The target is UPF0102 protein SAMN05421733_105105 from Acinetobacter.

Target sequence: MAHQNRLGQWAEVVAIEQLQQTGFSILYQNYFSRYGEIDIVALKDDLIVFTEVKARSNTAYGKSVDALGERKQAKIIKTAEYFIMQHMHYADYDFRFDAICIDLKHVIAKNTQPDFSKVAYDLTWIENAFTLS

Starting antibody Fv, numbered sequentially along each chain: VH: EVQLQESGPSLVKPSQTLSLTCSVTGDSVTRGSLSWIRKFPGNKLEYMGYIFGDGSTFYHPSLKSRISITRDTSKNQYYLQLNSVTTEDTATYYCARDQARYWGQGTSVTVSS VL: DIVLTQSPATLSVTPGDSVSLSCRASQSIRDFLHWYQQKSHESPRLLIKYTDSLESGIPSRFSGSGSGTDFTLSINSVETEDFGMYFCQQFIGYTMTFGGGTKLEIK

Backbone model:
């Protein structure tokens, strides 16, 4: 529980840094609506990207790049709609839904307090991880 | 967890400029949006304005001529300037983040000669 | 500005009572309303998001309802730690406003 919360928080920082290095400004972290939350809302030029961050500490099976479930996608879409309603000056911008997936390359012992900044990881940025259909 | 800390003078004289700093810390440090909100004696809350992650600002119209919100992203600090203060500006000042989910502890400012 | 009118201004109750606090908007704000609690010498704490969505870590005895212009915060079986100020806040658009607050106090 506490170990996974720290992993997720660290992964969001890593994702933010990657977005900023690519030229995005971060509008919100953990933007919420009544339906759920979007991990990161980022802006570059006329493009707003709603980003979901996934992290795994074990590489034995599937990667964190696995597709988001339909229920999670629906919550993200509804939350994005609330963002647009509250920020109408972005209504004519392009919108995209991305995922940033972070997979640690080593198994992290449950009883340690690891410094994630020293652990090797793979970062996969999936543009258009899902679309409105 | 995001943590916010306001700092600045507790006493300011009328006609002077009030300057406050909000320092943002925590494992999830971001350069996102930040709001300034104040609470007057008598428990009235006023939303003063905010700065977006792209540096754009929005101010409450009643304050637009006197307020400035700025930031230093290298220090993860945000600043409030309120010019030409009067005793009516006596309040507790808060910074807030993530749609006002996270609030600082507040700093009391008295405007008095 | 959109005016939020909270009533009553003060509500005196005994622990264990169930109470309702009212917030009325001068025009429709749909469901764009948050509820905050502020205890003495503390910062405001978000309780309810978007009219009826309970914030993580807030006890289930708190609930919200309403839409448009009429909104209610309910506390089922008030506990001693619940006494303090309660504010509603609207955020439909860029100029956000707060209600005048309701003080919940021990009878």
């Amino acid at each position: 529980m506490a170990h996974q919360n720290r992993l997720g928080q660290w992964a969001e920082v890593v994702a933010i840094e990657q977005l900023q290095q690519t030229g995005f400004s971060i509008l919100y972290q953990n933007y919420f609506s009544r339906y759920g939350e979007i991990d990161i809302v980022a802006l570059k030029d006329d493009l707003i990207v709603f980003t979901e961050v996934k992290a795994r500490s074990n590489t034995a099976y599937g990667k964190s790049v696995d597709a988001l479930g339909e229920r999670k996608q629906a919550k993200i879409i509804k939350t994005a709609e609330y963002f647009i309603m509250q920020h109408m000056h972005y209504a004519d911008y392009d919108f995209r839904f991305d995922a940033i997936c972070i997979d640690l390359k080593h198994v992290i012992a449950k009883n340690t307090q690891p410094d994630f900044s020293k652990v090797a990881y793979d970062l996969t940025w999936i543009e258009n991880a899902f679309t409105l259909s | 967890e995001v943590q916010l800390q306001e700092s600045g003078p507790s006493l300011v004289k009328p006609s002077q400029t009030l300057s406050l700093t909000c320092s943002v810390t925590g494992d999830s440090v971001t350069r996102g949006s930040l709001s300034w909100i104040r609470k007057f004696p008598g428990n009235k809350l006023e939303y003063m304005g905010y700065i977006f992650g792209d540096g754009s600002t929005f101010y409450h119209p009643s304050l637009k001529s006197r307020i400035s919100i700025t930031r230093d992203t290298s220090k993860n600090q945000y600043y409030l300037q309120l010019n030409s203060v009067t005793t009516e500006d006596t309040a507790t000042y808060y910074c807030a983040r993530d749609q006002a989910r996270y609030w600082g502890q507040g700093t009391s400012v008295t405007v008095s000669s | 500005d959109i005016v939020l009118t909270q009533s009553p201004a003060t509500l005196s109750v005994t622990p264990g009572d169930s109470v309702s606090l009212s917030c009325r908007a001068s025009q429709s704000i749909r469901d764009f309303l948050h509820w905050y609690q502020q205890k003495s010498h503390e910062s405001p704490r978000l309780l309810i998001k978007y009219t009826d969505s309970l914030e993580s870590g807030i006890p289930s005895r708190f609930s919200g309802s309403g839409s448009g212009t009429d909104f209610t915060l309910s506390i089922n079986s008030v506990e001693t730690e619940d006494f303090g100020m309660y504010f509603c806040q609207q955020f439909i658009g860029y100029t956000m406003t707060f209600g005048g607050g309701t003080k919940l106090e021990i009878k």

All structures and outcomes here are computed predictions, plausible but unverified by experiment.

## Candidate 1

Light-chain F32→W and D52→N are expected to reduce affinity. In the starting design, light-chain F32 rests against target Y82 and M85, while light-chain D52 forms a salt bridge with target R34. The variant has no reliable pose, so crowding by tryptophan and loss of the charge pair are only possible explanations.

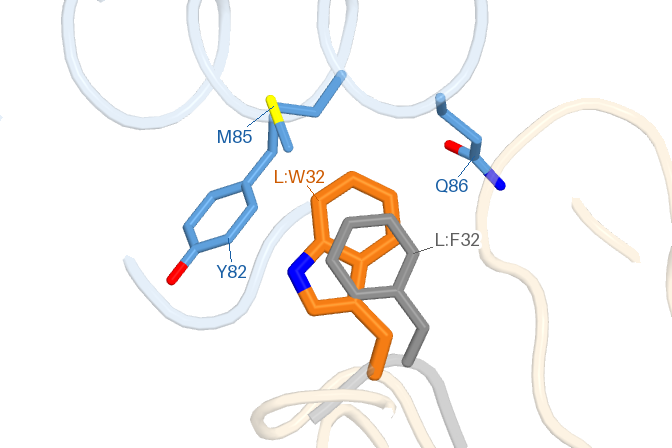
Light-chain F32→W beside target Y82, M85 and Q86, with the old side chain gray, the new orange and the target blue. Here and below, any dashes link polar atoms that lie close in one sampled model; the description keeps to bonds found in a majority of the models.

## Candidate 2

Heavy-chain V29→P, D54→E and R101→Y, with light-chain F32→Y, rank lower than the start. Heavy-chain R101 lies against target F32 and pairs with target E37, a salt bridge tyrosine cannot make. With the new placement uncertain, no single edit can be blamed.

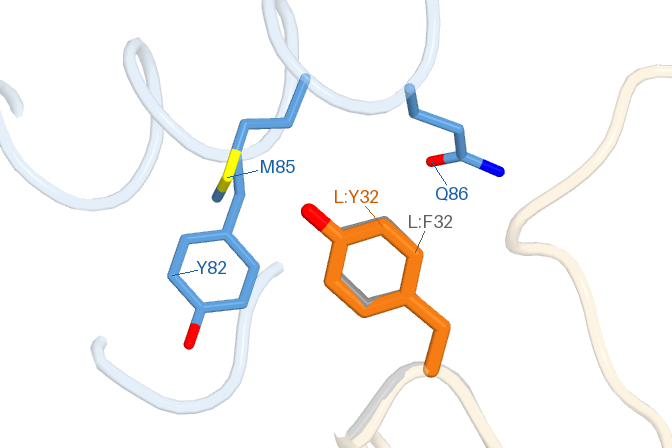
Light-chain F32→Y, overlaid on the earlier pose, near target Y82, M85 and Q86.

## Candidate 3

Heavy-chain D27→Y and F58→L are disfavored by the calculation, which finds no convincing complex. The original aspartate only grazes target Q9 and V13, and the phenylalanine has no steady partner, so the contacts do not explain this result.

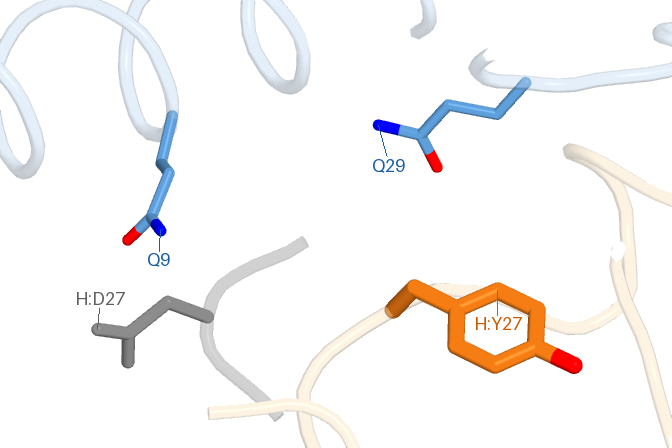
Heavy-chain D27→Y, overlaid on the earlier pose, near target Q9 and Q29.

## Candidate 4

Heavy-chain S33→V with light-chain R30→I, F91→H and Y94→W ranks lower, leaving the start as the current lead. There, light-chain F91 contacts target Q86, and light-chain Y94 hydrogen-bonds to target H89. Replacing both rings may disturb CDR-L3, though the variant cannot be placed dependably.

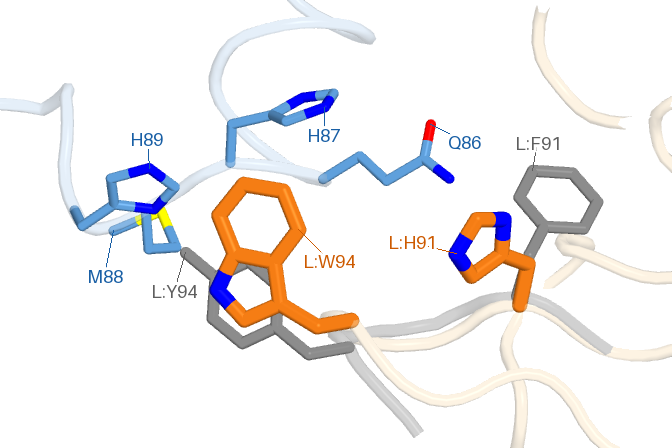
Light-chain Y94→W and F91→H, overlaid on the earlier pose, with target Q86 through H89.

## Candidate 5

Heavy-chain S33→D and light-chain Y94→G are expected to enhance affinity greatly. Where the serine made a backbone hydrogen bond with target L27, the aspartate touches and hydrogen-bonds to target Y28. The glycine trades tyrosine's bonds to target H89 for a backbone bond with target Q86.

Heavy-chain G32 now bonds to target L27, and heavy-chain F52 and D54 engage target Y90, although the salt bridge to target E37 disappears. Removing the ring may let the loops settle better, but either edit could be responsible. Both carry forward.

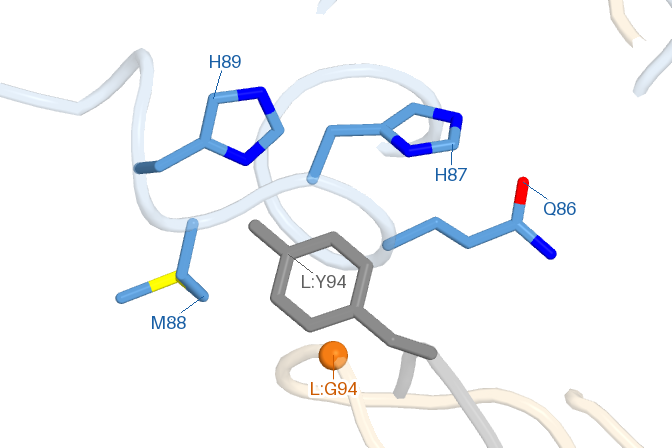
Light-chain Y94→G beside target Q86, H87, M88 and H89.

## Candidate 6

Heavy-chain F52→H and Q99→A rank far below the current lead, with no trustworthy pose. The phenylalanine sits among target Y28, H87, H89 and Y90, and the glutamine bonds to the backbone of target F32. Alanine cannot keep that bond, but the two effects are not separated here.

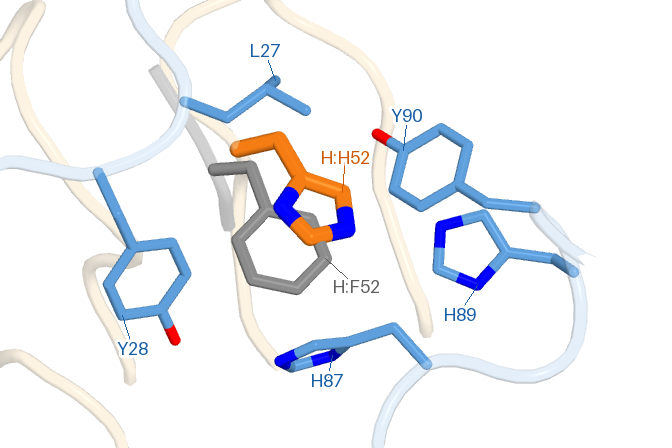
Heavy-chain F52→H, overlaid on the earlier pose, among target Y28, H87, H89 and Y90.

## Candidate 7

Heavy-chain Y50→N with light-chain Y50→D, D52→Q and F91→N is strongly disfavored. Light-chain Y50 normally covers target F32, S33, R34 and Y82, while light-chain D52 pairs with that arginine. Losing both ring and salt bridge is plausibly costly, although the new geometry is unresolved.

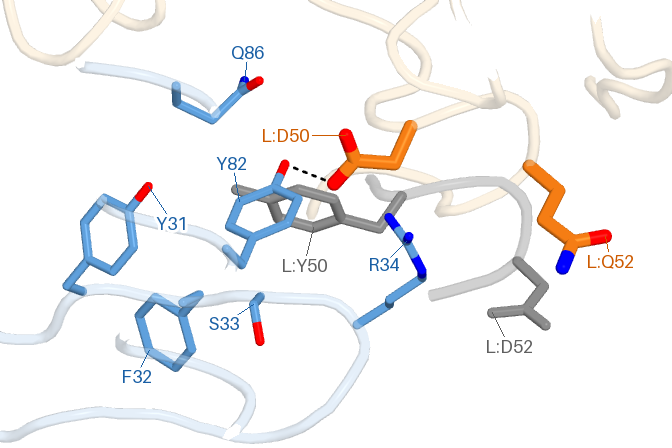
Light-chain Y50→D and D52→Q near target F32, S33, R34 and Y82.

## Candidate 8

Heavy-chain F58→Y and Q99→E leave predicted affinity about the same. Either ring leans on target H89. The glutamate hydrogen-bonds to target Y31, Q86 and H87 instead of the F32 backbone, while bonds to target L27 and Y90 are lost elsewhere. Gains and losses seem to cancel, and neither edit is kept.

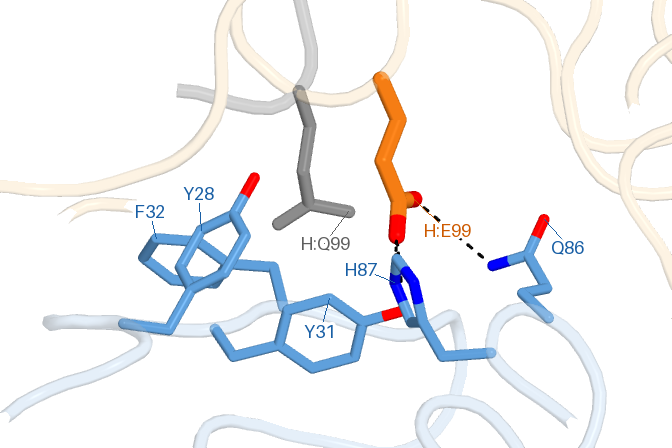
Heavy-chain Q99→E among target Y31, F32, Q86 and H87.

## Candidate 9

Heavy-chain F52→Y and light-chain Y50→L are expected to reduce affinity sharply. No clear binding mode emerges. Leucine cannot reproduce the light-chain tyrosine's hydrogen bonds to target F32 and Q86, and the added heavy-chain hydroxyl might fit poorly among the target's rings.

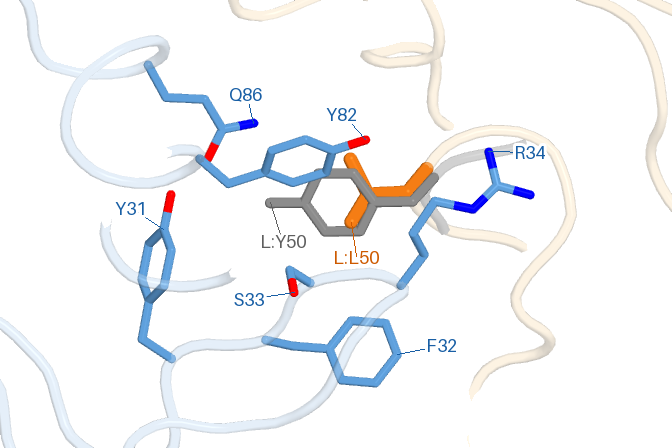
Light-chain Y50→L near target F32, R34, Y82 and Q86.

## Candidate 10

With heavy-chain T30→K and R101→A, the design ranks much lower. The original residues only brush target I26 and F32, respectively. The lysine's backbone now bonds to target Q20, and the alanine has no stable contact. The pose shifts, and heavy-chain G32 and D33 release target L27 and Y28, which probably outweighs the new bond.

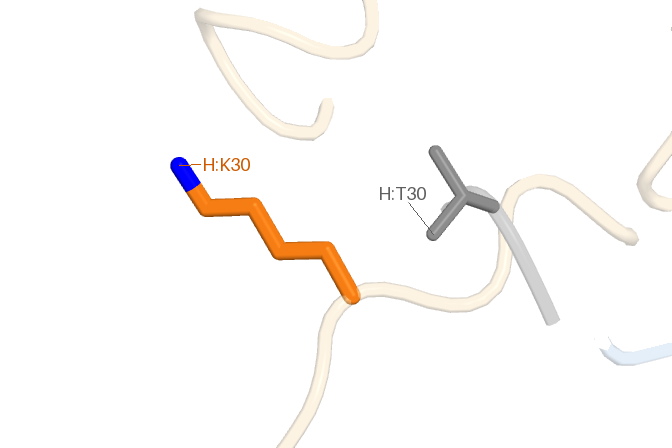
Heavy-chain T30→K, with the old binder overlaid on the new pose and no target residue close enough to draw.

## Candidate 11

Heavy-chain R31→Y and light-chain F32→L are favored by the calculation. The tyrosine keeps arginine's contacts with target I16 and I26, adding a hydrogen bond to target Q20 and backbone bonds with target Q29. A ring with a polar tip may suit this partly hydrophobic patch.

The leucine still covers target Y82 and M85, though not Q86, suggesting that this helix does not require an aromatic partner here. The bond to target L27 passes from heavy-chain G32 to G53. Both edits enter the current lead.

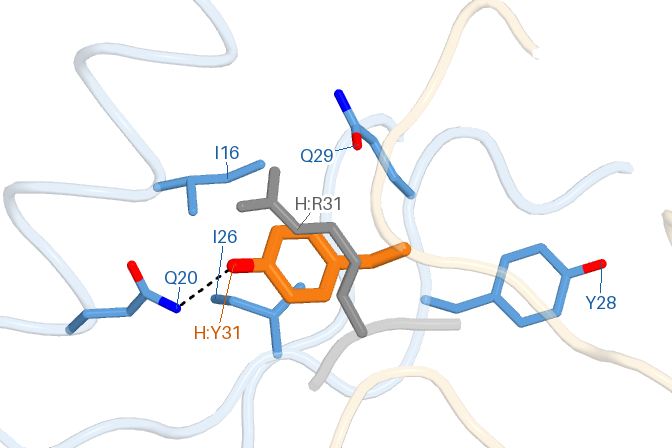
Heavy-chain R31→Y among target I16, Q20, I26 and Q29.

## Candidate 12

Heavy-chain T30→A, G53→R and D54→T, with light-chain Y50→M, rank far lower. The antibody docks differently, and these heavy-chain positions lose their backbone bonds with target Q29, L27 and I26. The arginine instead reaches target A91, and the new threonine target E81. The methionine lies on target H87 and H89, away from tyrosine's site at target R34. These contacts apparently cannot replace the old anchors.

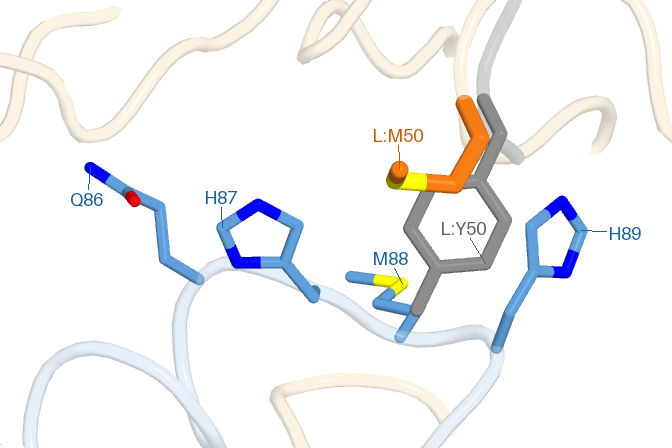
Light-chain Y50→M near target Q86 through H89, with the old binder overlaid on the new pose.

## Candidate 13

Heavy-chain F52→W and S56→I are heavily disfavored. Tryptophan retains target Y28, F83 and H87 and adds L27 and Y90, while isoleucine loses serine's faint contacts. However, heavy-chain G53, D54 and Q99 lose their bonds to the target backbone. The larger ring may be holding the neighboring loops away.

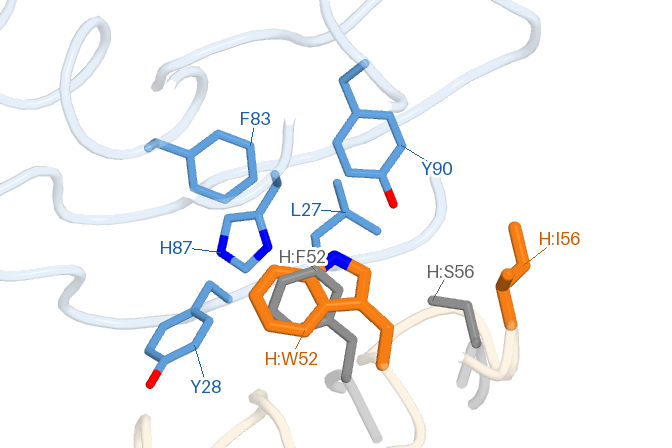
Heavy-chain F52→W and S56→I near target L27, Y28, F83, H87 and Y90.

## Candidate 14

Heavy-chain F52→H and G53→A, with light-chain F91→N and G94→N, are expected to enhance affinity, and all carry forward. The histidine leaves target Y28 and F83 to sit against H87, H89 and Y90, hydrogen-bonding to the last. The alanine rests on target L27, whose backbone bond returns to heavy-chain G32.

Light-chain N91 stays against target Q86, while light-chain N94 exchanges glycine's bond to that residue for bonds to target M88 and H89. Compact polar side chains seem to suit this histidine-containing loop. Heavy-chain H52 and light-chain N91 each appeared in a disfavored candidate earlier, so the accompanying edits evidently matter.

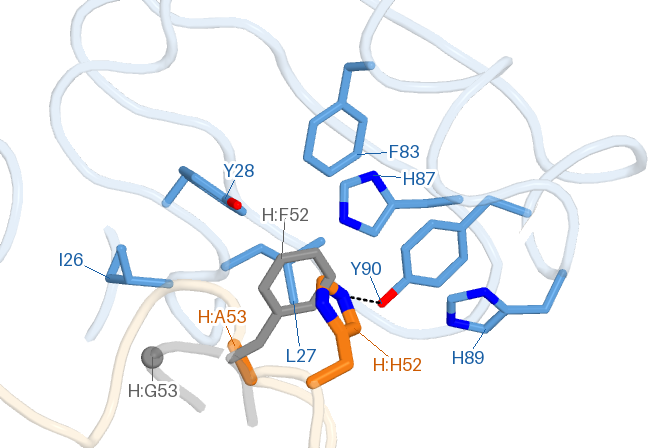
Heavy-chain F52→H and G53→A near target L27, Y28, H87, H89 and Y90.

## Candidate 15

Heavy-chain F58→L and light-chain I92→A rank far below the current lead and yield no credible complex. The phenylalanine now contacts target H89, whereas the isoleucine only skims target M85. Lost aromatic packing is a possible cause, though it is not isolated.

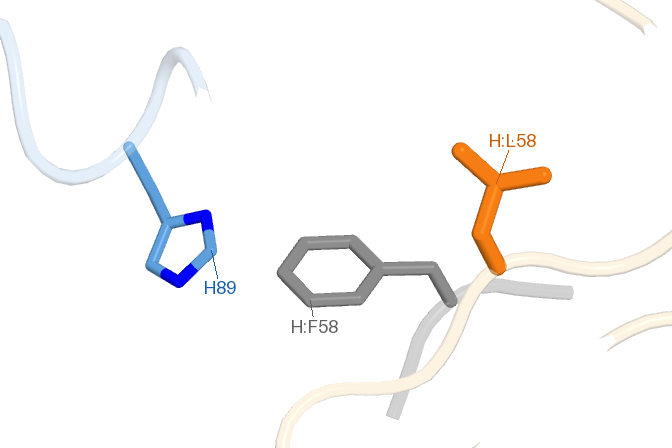
Heavy-chain F58→L beside target H89.

## What the predictions favor

Candidate 14 is the best design overall, ranking far above the start with a confidently modelled interface.

Final sequence: VH: EVQLQESGPSLVKPSQTLSLTCSVTGDSVTYGDLSWIRKFPGNKLEYMGYIHADGSTFYHPSLKSRISITRDTSKNQYYLQLNSVTTEDTATYYCARDQARYWGQGTSVTVSS VL: DIVLTQSPATLSVTPGDSVSLSCRASQSIRDLLHWYQQKSHESPRLLIKYTDSLESGIPSRFSGSGSGTDFTLSINSVETEDFGMYFCQQNIGNTMTFGGGTKLEIK

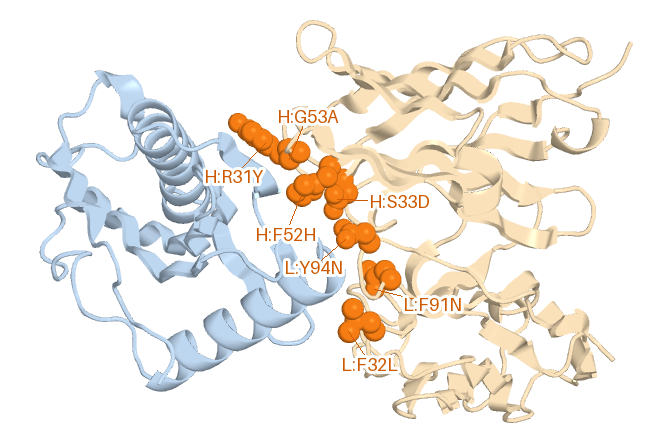
The final complex, with the target pale blue, the binder pale orange and side chains that differ from the start as orange spheres.

Along the target's I26–Y28 strand, the predictions favor an aromatic at heavy-chain 31, backbone pairing from heavy-chain G32, a hydrogen-bonding aspartate at heavy-chain 33 and a small residue at heavy-chain 53. At the target's H87–Y90 loop, they favor polar partners in heavy-chain H52 and D54 and light-chain N94, supported by an aromatic at heavy-chain 58.

Around target R34, the preferred arrangement keeps the ring of light-chain Y50 and the negative charges of light-chain D31 and D52. The target's Y82–Q86 helix accepts a moderate hydrophobe at light-chain 32 and asparagine at light-chain 91.

The calculation disfavors candidates that replace light-chain Y50, neutralize light-chain D52, enlarge the rings at heavy-chain 52 or light-chain 32 and 94, or abandon backbone pairing with the target strand. Because edits always come in groups, these preferences are best supported as combinations.